# Mutating an antibody Fv against the chaperone NapD

Target, NapD from the Terrabacteria group: MVISSLVVETMPDRTDDVARELALREGVEVHETNGHKIVVTIEADTVDDSHDIASGFIGIEGVTGINLVYANFEDDPTLAEAGTR

Starting Fv: VH: QVQLQQSGPRLVRPSQTLSLTCAISGDSSSSGIVAWSWIRQSPSRGLEWLGRTYYFLKWWNDYAVSVKSRITVNPDTSRNQFTLQLNSVTPEDTALYYCAREEQAEGGGGHLYFSYWGQGTLVTVSS VL: QSALTQPASVSGSPGQSITISCTGTSSDGVNINYVNWYQQHPDKAPKVLLYEVSKRPSGVSSRFSGSKSGNTASLTISGLQAEDQADYHCSSGMIFRPTVFGGGTKLTVL

Predicted complex (target, then binder):
Amino acid sequence: MVISSLVVETMPDRTDDVARELALREGVEVHETNGHKIVVTIEADTVDDSHDIASGFIGIEGVTGINLVYANFEDDPTLAEAGTR
Amino acid sequence: QVQLQQSGPRLVRPSQTLSLTCAISGDSSSSGIVAWSWIRQSPSRGLEWLGRTYYFLKWWNDYAVSVKSRITVNPDTSRNQFTLQLNSVTPEDTALYYCAREEQAEGGGGHLYFSYWGQGTLVTVSS
Amino acid sequence: QSALTQPASVSGSPGQSITISCTGTSSDGVNINYVNWYQQHPDKAPKVLLYEVSKRPSGVSSRFSGSKSGNTASLTISGLQAEDQADYHCSSGMIFRPTVFGGGTKLTVL
């Protein structure tokens, strides 16, 4: 179980539409909108799944930036087995 | 300050794999994402970004659409270097190749700029 | 194709100010607030001049300044000097997306 926090930046006239599209994504929760910045969390089974979800946000019309802020990854089984290095 | 030193062959035959290495030395602070990129330059194409690798929890890659099917950029943390592999080269891959360090702009948002560049390696693809 | 458009060449005389433009399009996803500038002398690697439109790394002369308006970032070189004769490149990049470069601008000091 990985919980990631990130900020999605948007074009000013697209913020509400982007927030709605983000909220429809599985594992994605919108917490707050401040101007044209949207705070979201992603809950996924692995770091790979979380990254795939986040990278997909680029395809949403009006997304202009993604800031990776935090992840709790203590329960990701793939990091324990592959993560030396 | 960071220094990037490139090595690798200068002549590669068509259909072979172009492989370059970029050795990293020196010390630099960064408060955000750091990425390691390959860029090439030719008179006809100007500067063309090829791909990067960056670390956030693990190593990830972004690749240019034009080369995505043929490119691999790998970190080698044990040797403090990173590599480019470009498969199935043609004469159109002839260019001056640079490695570069990218770091996150102060405004955040995952935005990057090239803070340091390698010296360049002219690679000719010819039979 | 480049999503950033620069003039192919500009020229100026010593002591003058010159401006080089870098224009993006909104359809290409370029965020003009994060355009960067690089100087490249003949047979040398590029070197960062400005990042995030107007921010200047340590060691870069205050004669180099940057601004933006609409979808255009601008590099201004004041007090033009012979050593400013070089190629100038703009770029924009972020994680998850390809980095793009402008076509480059050759500056000639007359």

Numbering runs sequentially along each chain, without an antibody numbering scheme. Binder residues are marked heavy or light, and all others belong to NapD. Every structure here, and every gain, loss or tie, is a computational estimate rather than a measurement.

The site pairs a NapD helix, from Val47 to Ile58, with a strand from Thr64 to Leu68. The Fv's CDR-H2 loop sits around Val47, Asp48 and His51, while CDR-L3 covers Ile58 and sets light Phe96 between helix and strand. In CDR-H3, heavy Gly109 and heavy Gly110 hydrogen-bond to Ile66, backbone to backbone.

## CDR-H2 and CDR-L3 along the helix

Introducing leucine in place of heavy Tyr55 and glutamate in place of heavy Gln104 increases predicted affinity, and this mutant becomes the current lead. The CDR-H2 tyrosine has no steady partner, whereas the leucine rests against Arg85. Heavy position 104, in CDR-H3, only grazes Asn67 either way. Heavy Phe56 and heavy Leu57 settle onto His51, although the latter leaves Val47 and heavy Tyr54 loses its hydrogen bond to His51. Repacking of CDR-H2 may explain the gain, but neither mutation is tested alone.

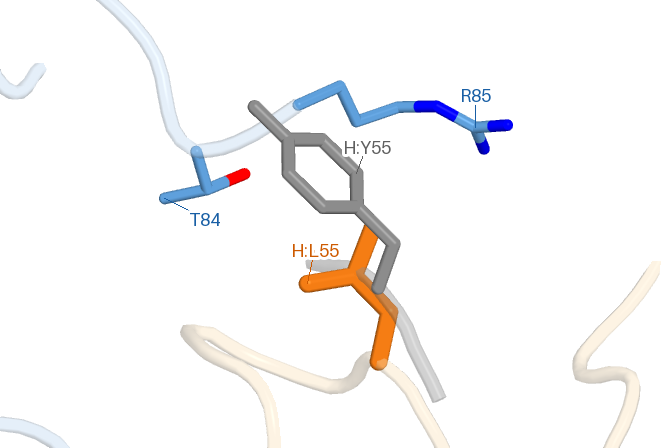
Leucine in place of heavy Tyr55 near NapD Thr84 and Arg85, with the old side chain gray, the new one orange and target residues blue. The close-ups each come from a single predicted structure, whose polar contacts are dashed; some don't hold up in repeat predictions, and the text doesn't count them.

Introducing asparagine in place of light Met94 and arginine in place of light Pro98 sharply lowers predicted affinity. In the current lead, the methionine lies against Ile58 and the proline makes no lasting contact. The mutant cannot be placed reliably on NapD. Losing a hydrophobic contact and losing the proline's restraint on CDR-L3 are both plausible causes.

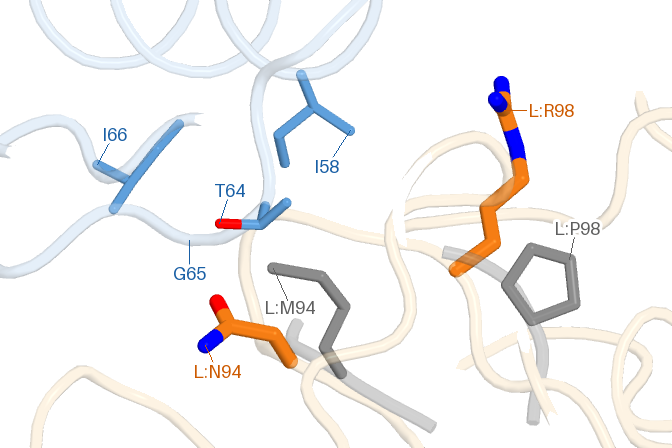
Asparagine in place of light Met94 and arginine in place of light Pro98, with NapD Ile58 and Thr64 to Ile66.

With tyrosine in place of heavy Phe56 and valine in place of light Ile95, modelled binding weakens greatly. The phenylalanine nestles among Leu6, His51, Ile66 and Leu68, but the tyrosine keeps only Leu68. The shorter valine loses a faint touch on Ile66. The Fv shifts, making some new contacts but pulling heavy Leu57 off Ser50, His51 and Leu68. The added hydroxyl may fit poorly in this particular arrangement of the loop, though the valine could also be responsible.

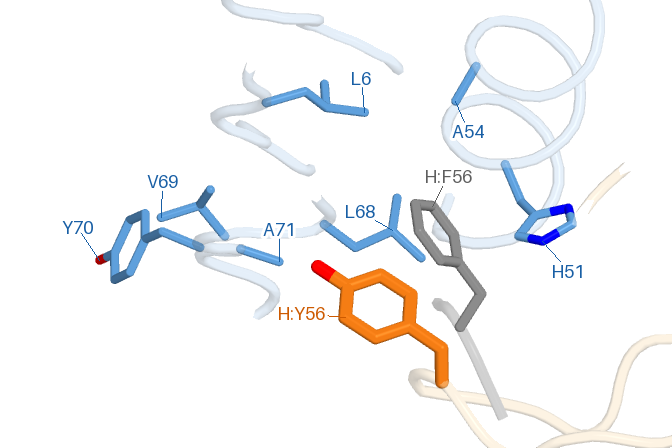
Tyrosine in place of heavy Phe56, with NapD Leu6, His51, Ala54 and Leu68.

A mutant carrying tryptophan in place of heavy Phe56, glutamine in place of heavy Leu57, valine in place of heavy Gly108 and histidine in place of light Phe96 has far lower computed affinity than the current lead. No dependable pose emerges. The glycine only brushes Asn67, but the other replaced residues supply much of the packing around His51, Ile66 and Leu68. A bulkier ring and more polar side chains probably disturb that largely nonpolar fit.

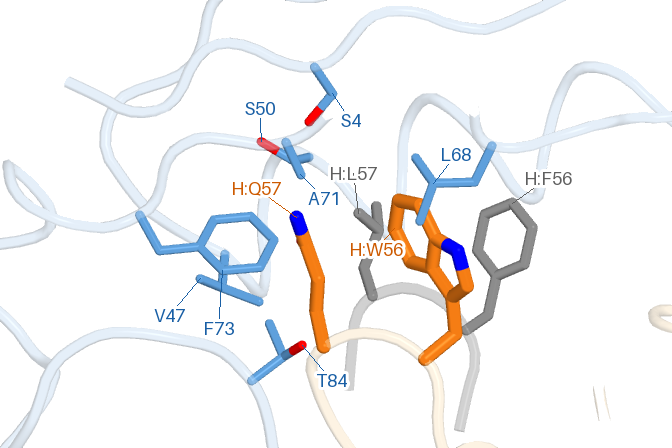
Glutamine in place of heavy Leu57 and tryptophan in place of heavy Phe56, laid onto the earlier design's pose near NapD Val47, Ser50 and Leu68.

## The strand edge and His51

Once glutamate in place of heavy Leu55, alanine in place of heavy Gly109, methionine in place of light Phe96 and histidine in place of light Arg97 are introduced, the predicted interaction weakens severely. In the current lead, the glycine's backbone bonds to Ile66 and Asn67, the arginine bonds to the Ile58 backbone, the phenylalanine spans helix and strand, and the leucine meets Arg85. With all of these altered and the mutant's placement uncertain, no single cause can be picked out.

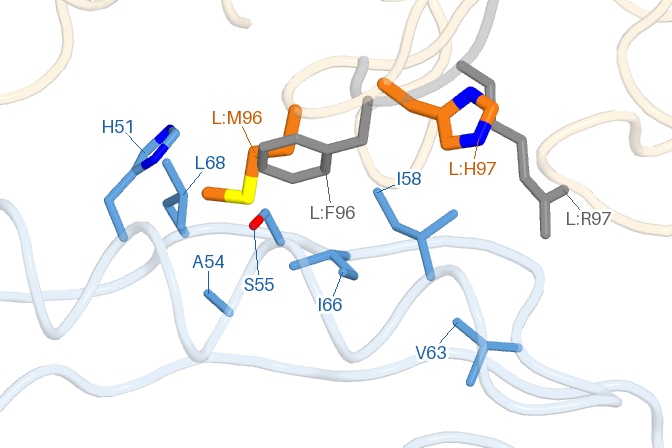
Methionine in place of light Phe96 and histidine in place of light Arg97, with NapD His51, Ser55, Ile58 and Ile66.

According to the structural model, combining tyrosine in place of heavy Leu55, arginine in place of heavy Trp60, threonine in place of light Gly29 and serine in place of light Arg97 greatly decreases binding. The new arginine preserves the tryptophan's packing and hydrogen bond with His51 and adds a salt bridge to Asp48. However, the tyrosine loses Arg85, the serine hardly reaches Ile58, and heavy Phe56 leaves His51. Light position 29, in CDR-L1, has no steady contact before or after. A new salt bridge evidently does not ensure a better design.

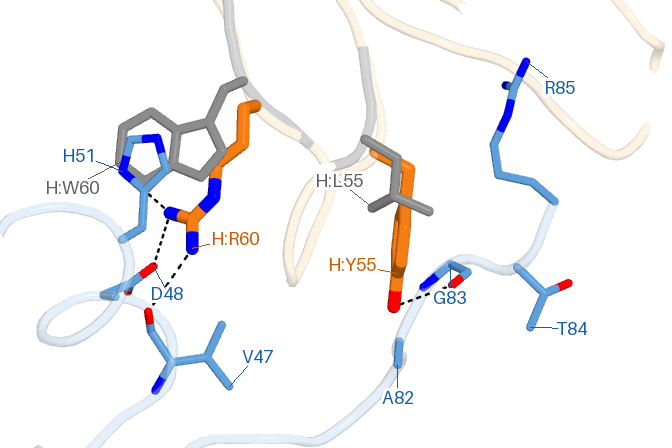
Arginine in place of heavy Trp60 and tyrosine in place of heavy Leu55, with NapD Asp48, His51 and Arg85.

Introducing serine in place of heavy Glu104, phenylalanine in place of heavy Gly109, tryptophan in place of light Met94 and histidine in place of light Phe96 decreases expected affinity by a wide margin. There is no trustworthy pose to inspect. The glutamate is peripheral, but large rings now replace a glycine lying against the strand and a flexible methionine on Ile58. Crowding is a reasonable guess, alongside the polar histidine between helix and strand.

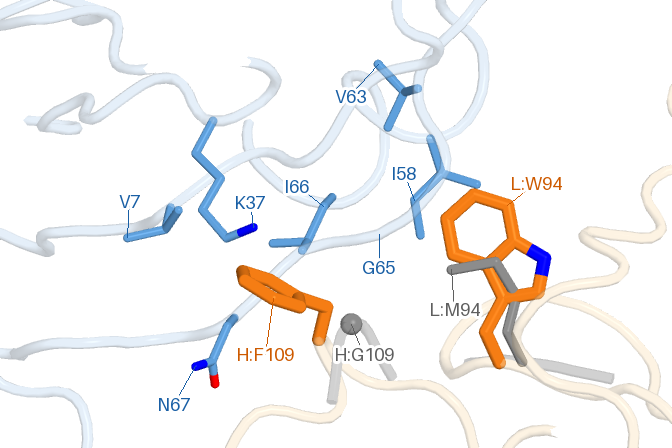
Phenylalanine in place of heavy Gly109 and tryptophan in place of light Met94, with NapD Ile58 and Gly65 to Asn67.

Introducing leucine in place of heavy Gly109 and threonine in place of light Phe96 steeply lowers predicted affinity. Again the complex is poorly defined. Glycine lets a backbone approach closely and adopt angles that other residues disfavor, so leucine may obstruct pairing with Ile66. Threonine is also probably too short to cover the surface from His51 to Ile66.

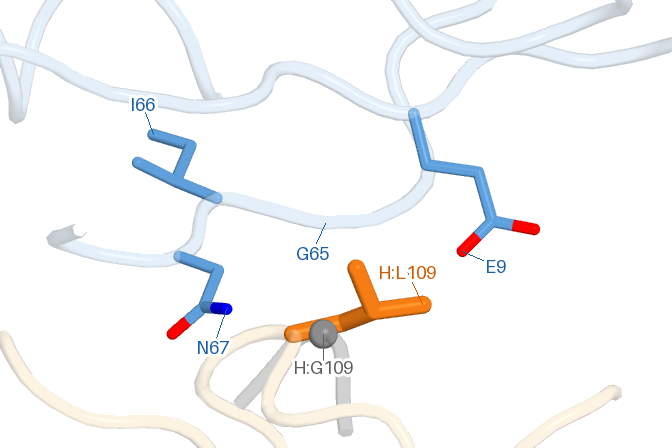
Leucine in place of heavy Gly109, with NapD Glu9 and Gly65 to Asn67.

With valine in place of heavy Trp60 and aspartate in place of heavy Ser115, modelled binding improves greatly, and this mutant becomes the current lead. Valine still touches His51 but cannot make the tryptophan's hydrogen bond. The Fv shifts: heavy Tyr54 regains its bond to His51, heavy Ile33 reaches Leu68 and heavy Phe56 meets Ser50, while heavy Leu57 leaves Ser50, His51 and Leu68. A smaller side chain may let CDR-H2 seat differently. Heavy position 115, in CDR-H3, has no steady contact in either form, but an indirect contribution remains possible.

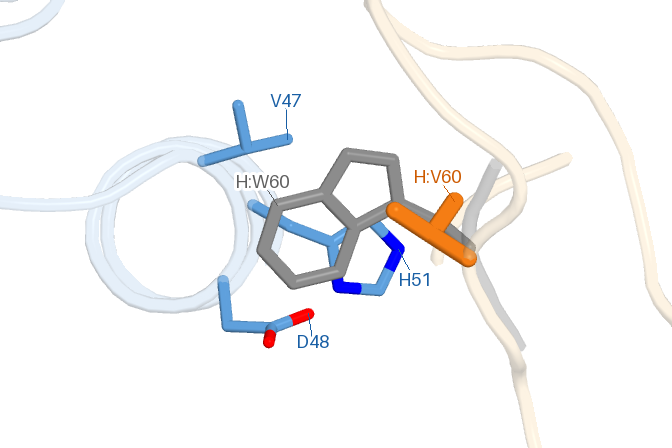
Valine in place of heavy Trp60, with the old binder laid onto the new pose beside NapD Val47, Asp48 and His51.

A mutant with asparagine in place of heavy Leu55 and isoleucine in place of heavy Asn61 has lower computed affinity than the current lead. The direct changes are small: heavy position 55 trades glancing contact with Leu68 and Tyr70 for a brush with Arg85, and heavy position 61 loses its faint touch on His51. The pose moves, however, returning heavy Leu57 to Ser50 and His51 and undoing the contacts just gained by heavy Ile33, heavy Tyr54 and heavy Phe56. That reversal may account for the loss.

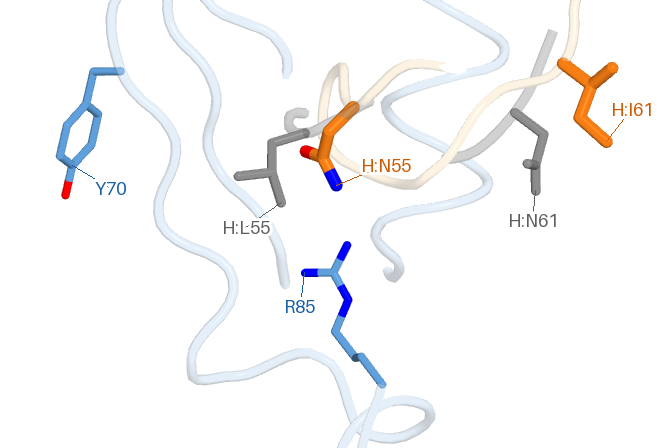
Asparagine in place of heavy Leu55 and isoleucine in place of heavy Asn61, with NapD Tyr70 and Arg85.

Once tyrosine in place of heavy Leu55 and serine in place of heavy Gly109 are introduced, the predicted interaction weakens sharply. Serine keeps the backbone bond to Ile66 but loses the one to Asn67, and the tyrosine finds no stable partner. The Fv moves again, parting heavy Ile33 from Leu68 and breaking the bond between heavy Tyr54 and His51. Even a small side chain may be unwelcome at heavy position 109, although the tyrosine could share the blame.

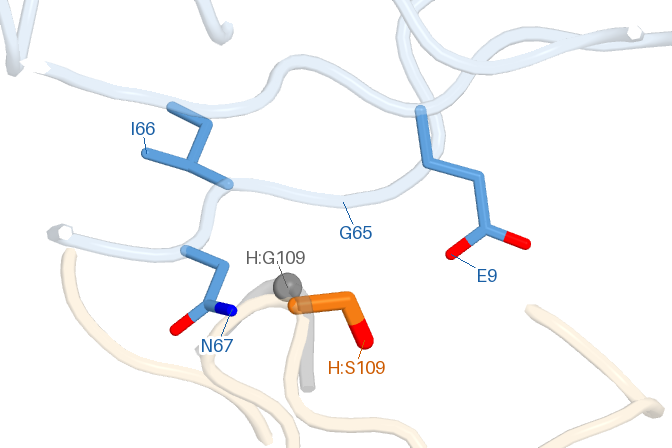
Serine in place of heavy Gly109, with the old binder laid onto the new pose beside NapD Glu9 and Gly65 to Asn67.

## The helix face from Val47 to Ile58

According to the structural model, combining tyrosine in place of heavy Phe56, aspartate in place of heavy Leu57, alanine in place of light Val53 and serine in place of light Arg97 increases binding. This mutant becomes the current lead. The tyrosine keeps Ser50, His51 and Leu68, exchanges Leu6 for Val47, and adds a hydrogen bond to Ser50. The aspartate touches Val47 as the leucine does. The serine gives up the arginine's bond to Ile58, and light position 53, in CDR-L2, has no steady contact.

Both the tyrosine and the serine appear earlier in much poorer mutants. Their effects may depend on the pose, or their earlier companions may have caused those losses. The Ser50 bond is a plausible benefit here, but it is not isolated.

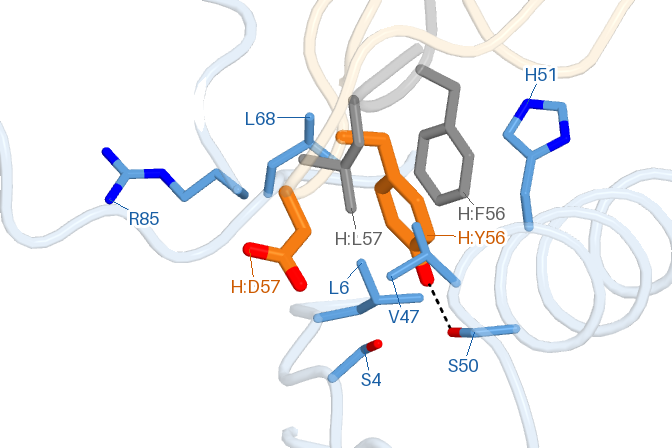
Tyrosine in place of heavy Phe56 and aspartate in place of heavy Leu57, with NapD Leu6, Val47, Ser50, His51 and Leu68.

Introducing serine in place of light Asn31 and methionine in place of light Phe96 leaves predicted affinity about unchanged, so the current lead stays. Methionine covers His51, Ala54, Ser55, Ile58 and Ile66, missing only Leu68, which suggests that a long nonpolar chain can stand in for the ring. The serine loses a marginal CDR-L1 contact with Thr64. A shift brings light Ile95 onto Ile66 and separates heavy Ile24, heavy Trp36 and heavy Trp59 from Leu79, with no clear net cost.

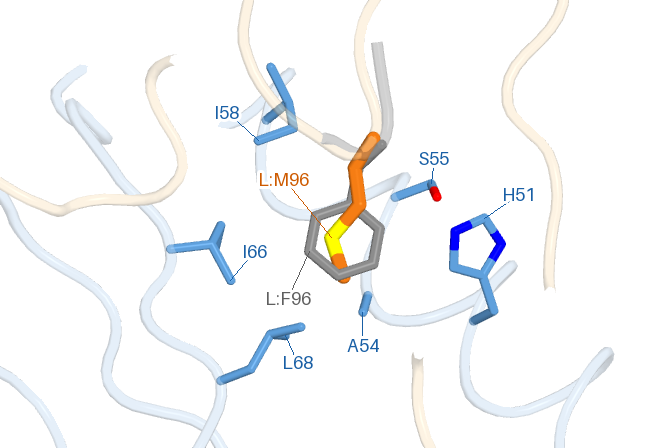
Methionine in place of light Phe96, with NapD His51, Ala54, Ser55, Ile58, Ile66 and Leu68.

Introducing leucine in place of heavy Tyr54 and asparagine in place of light Met94 greatly lowers expected affinity. Leucine's side chain cannot hydrogen-bond to His51 and scarcely reaches it. Asparagine bonds to the Ile66 backbone but abandons the methionine's packing against Ile58 and Gly65. The Fv adopts a different pose, suggesting that one or both original residues help hold its orientation.

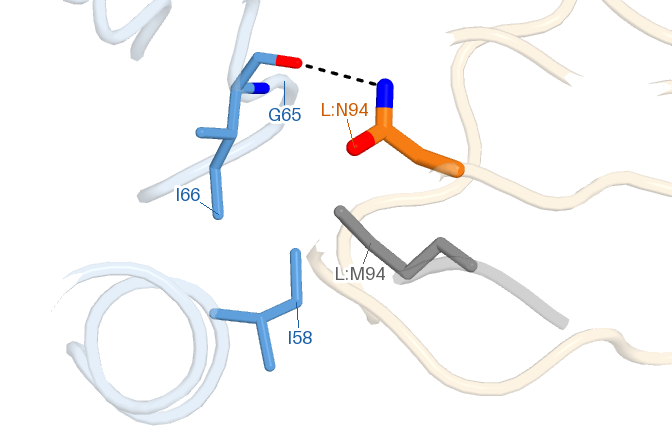
Asparagine in place of light Met94, with NapD Ile58, Gly65 and Ile66.

With tyrosine in place of heavy Leu55, phenylalanine in place of heavy Tyr56, leucine in place of heavy Asp57 and serine in place of light Pro98, modelled binding holds roughly steady, and the current lead is kept. Heavy position 55 swaps a backbone bond to Tyr70 for contact with Pro77. The phenylalanine loses Val47 and the Ser50 hydrogen bond but reaches Ser4 and Leu6, while the new leucine keeps Val47 and adds Tyr70. The serine makes no steady contact, and light Phe96 gains a backbone bond to Ser55. These exchanges appear to balance, so the starting residues at heavy positions 55 to 57 remain workable in this setting.

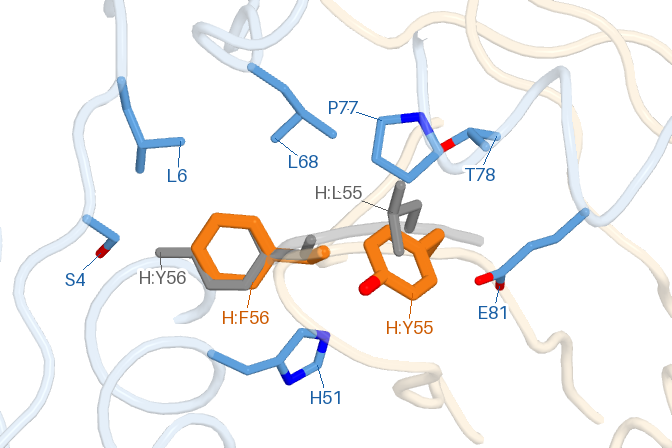
Phenylalanine in place of heavy Tyr56 and tyrosine in place of heavy Leu55, with NapD Ser4, Leu6, His51, Leu68 and Pro77.

## The whole interface

The best design overall is the current lead: VH: QVQLQQSGPRLVRPSQTLSLTCAISGDSSSSGIVAWSWIRQSPSRGLEWLGRTYLYDKWVNDYAVSVKSRITVNPDTSRNQFTLQLNSVTPEDTALYYCAREEEAEGGGGHLYFDYWGQGTLVTVSS VL: QSALTQPASVSGSPGQSITISCTGTSSDGVNINYVNWYQQHPDKAPKVLLYEASKRPSGVSSRFSGSKSGNTASLTISGLQAEDQADYHCSSGMIFSPTVFGGGTKLTVL

It is predicted to bind far better than the starting Fv. Its mutations give heavy Leu55, heavy Tyr56, heavy Asp57, heavy Val60, heavy Glu104, heavy Asp115, light Ala53 and light Ser97. Beyond the helix and strand, its heavy CDR-H1, CDR-H2 and framework meet the NapD stretch from Asp75 to Ala82.

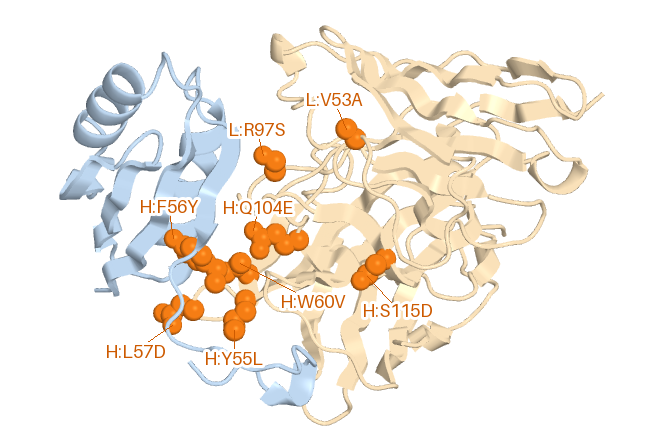
The whole final complex, with NapD pale blue, the binder pale orange and the side chains that differ from the start as orange spheres.

Along the strand, the predictions favor close backbone pairing with Ile66 through heavy Gly109 and heavy Gly110. Every mutant that replaces heavy Gly109 fares far worse, though each carries other mutations too. Between strand and helix, they favor sizeable nonpolar side chains: methionine at light 94 against Ile58, and phenylalanine at light 96, where methionine can also serve.

Around His51, they favor the hydrogen-bonding tyrosine at heavy 54, phenylalanine or tyrosine at heavy 56 reaching across to Leu68, and a compact valine at heavy 60, tested only together with heavy Asp115. Heavy Lys58 supplies a salt bridge to Asp48 but is never varied. Heavy positions 55 and 57 and light positions 97 and 98 accept more than one kind of residue, depending on their company.

The computed results argue against adding bulk at the strand edge, putting polar residues at light 94 or 96, and giving up broad nonpolar packing for an isolated hydrogen bond or salt bridge.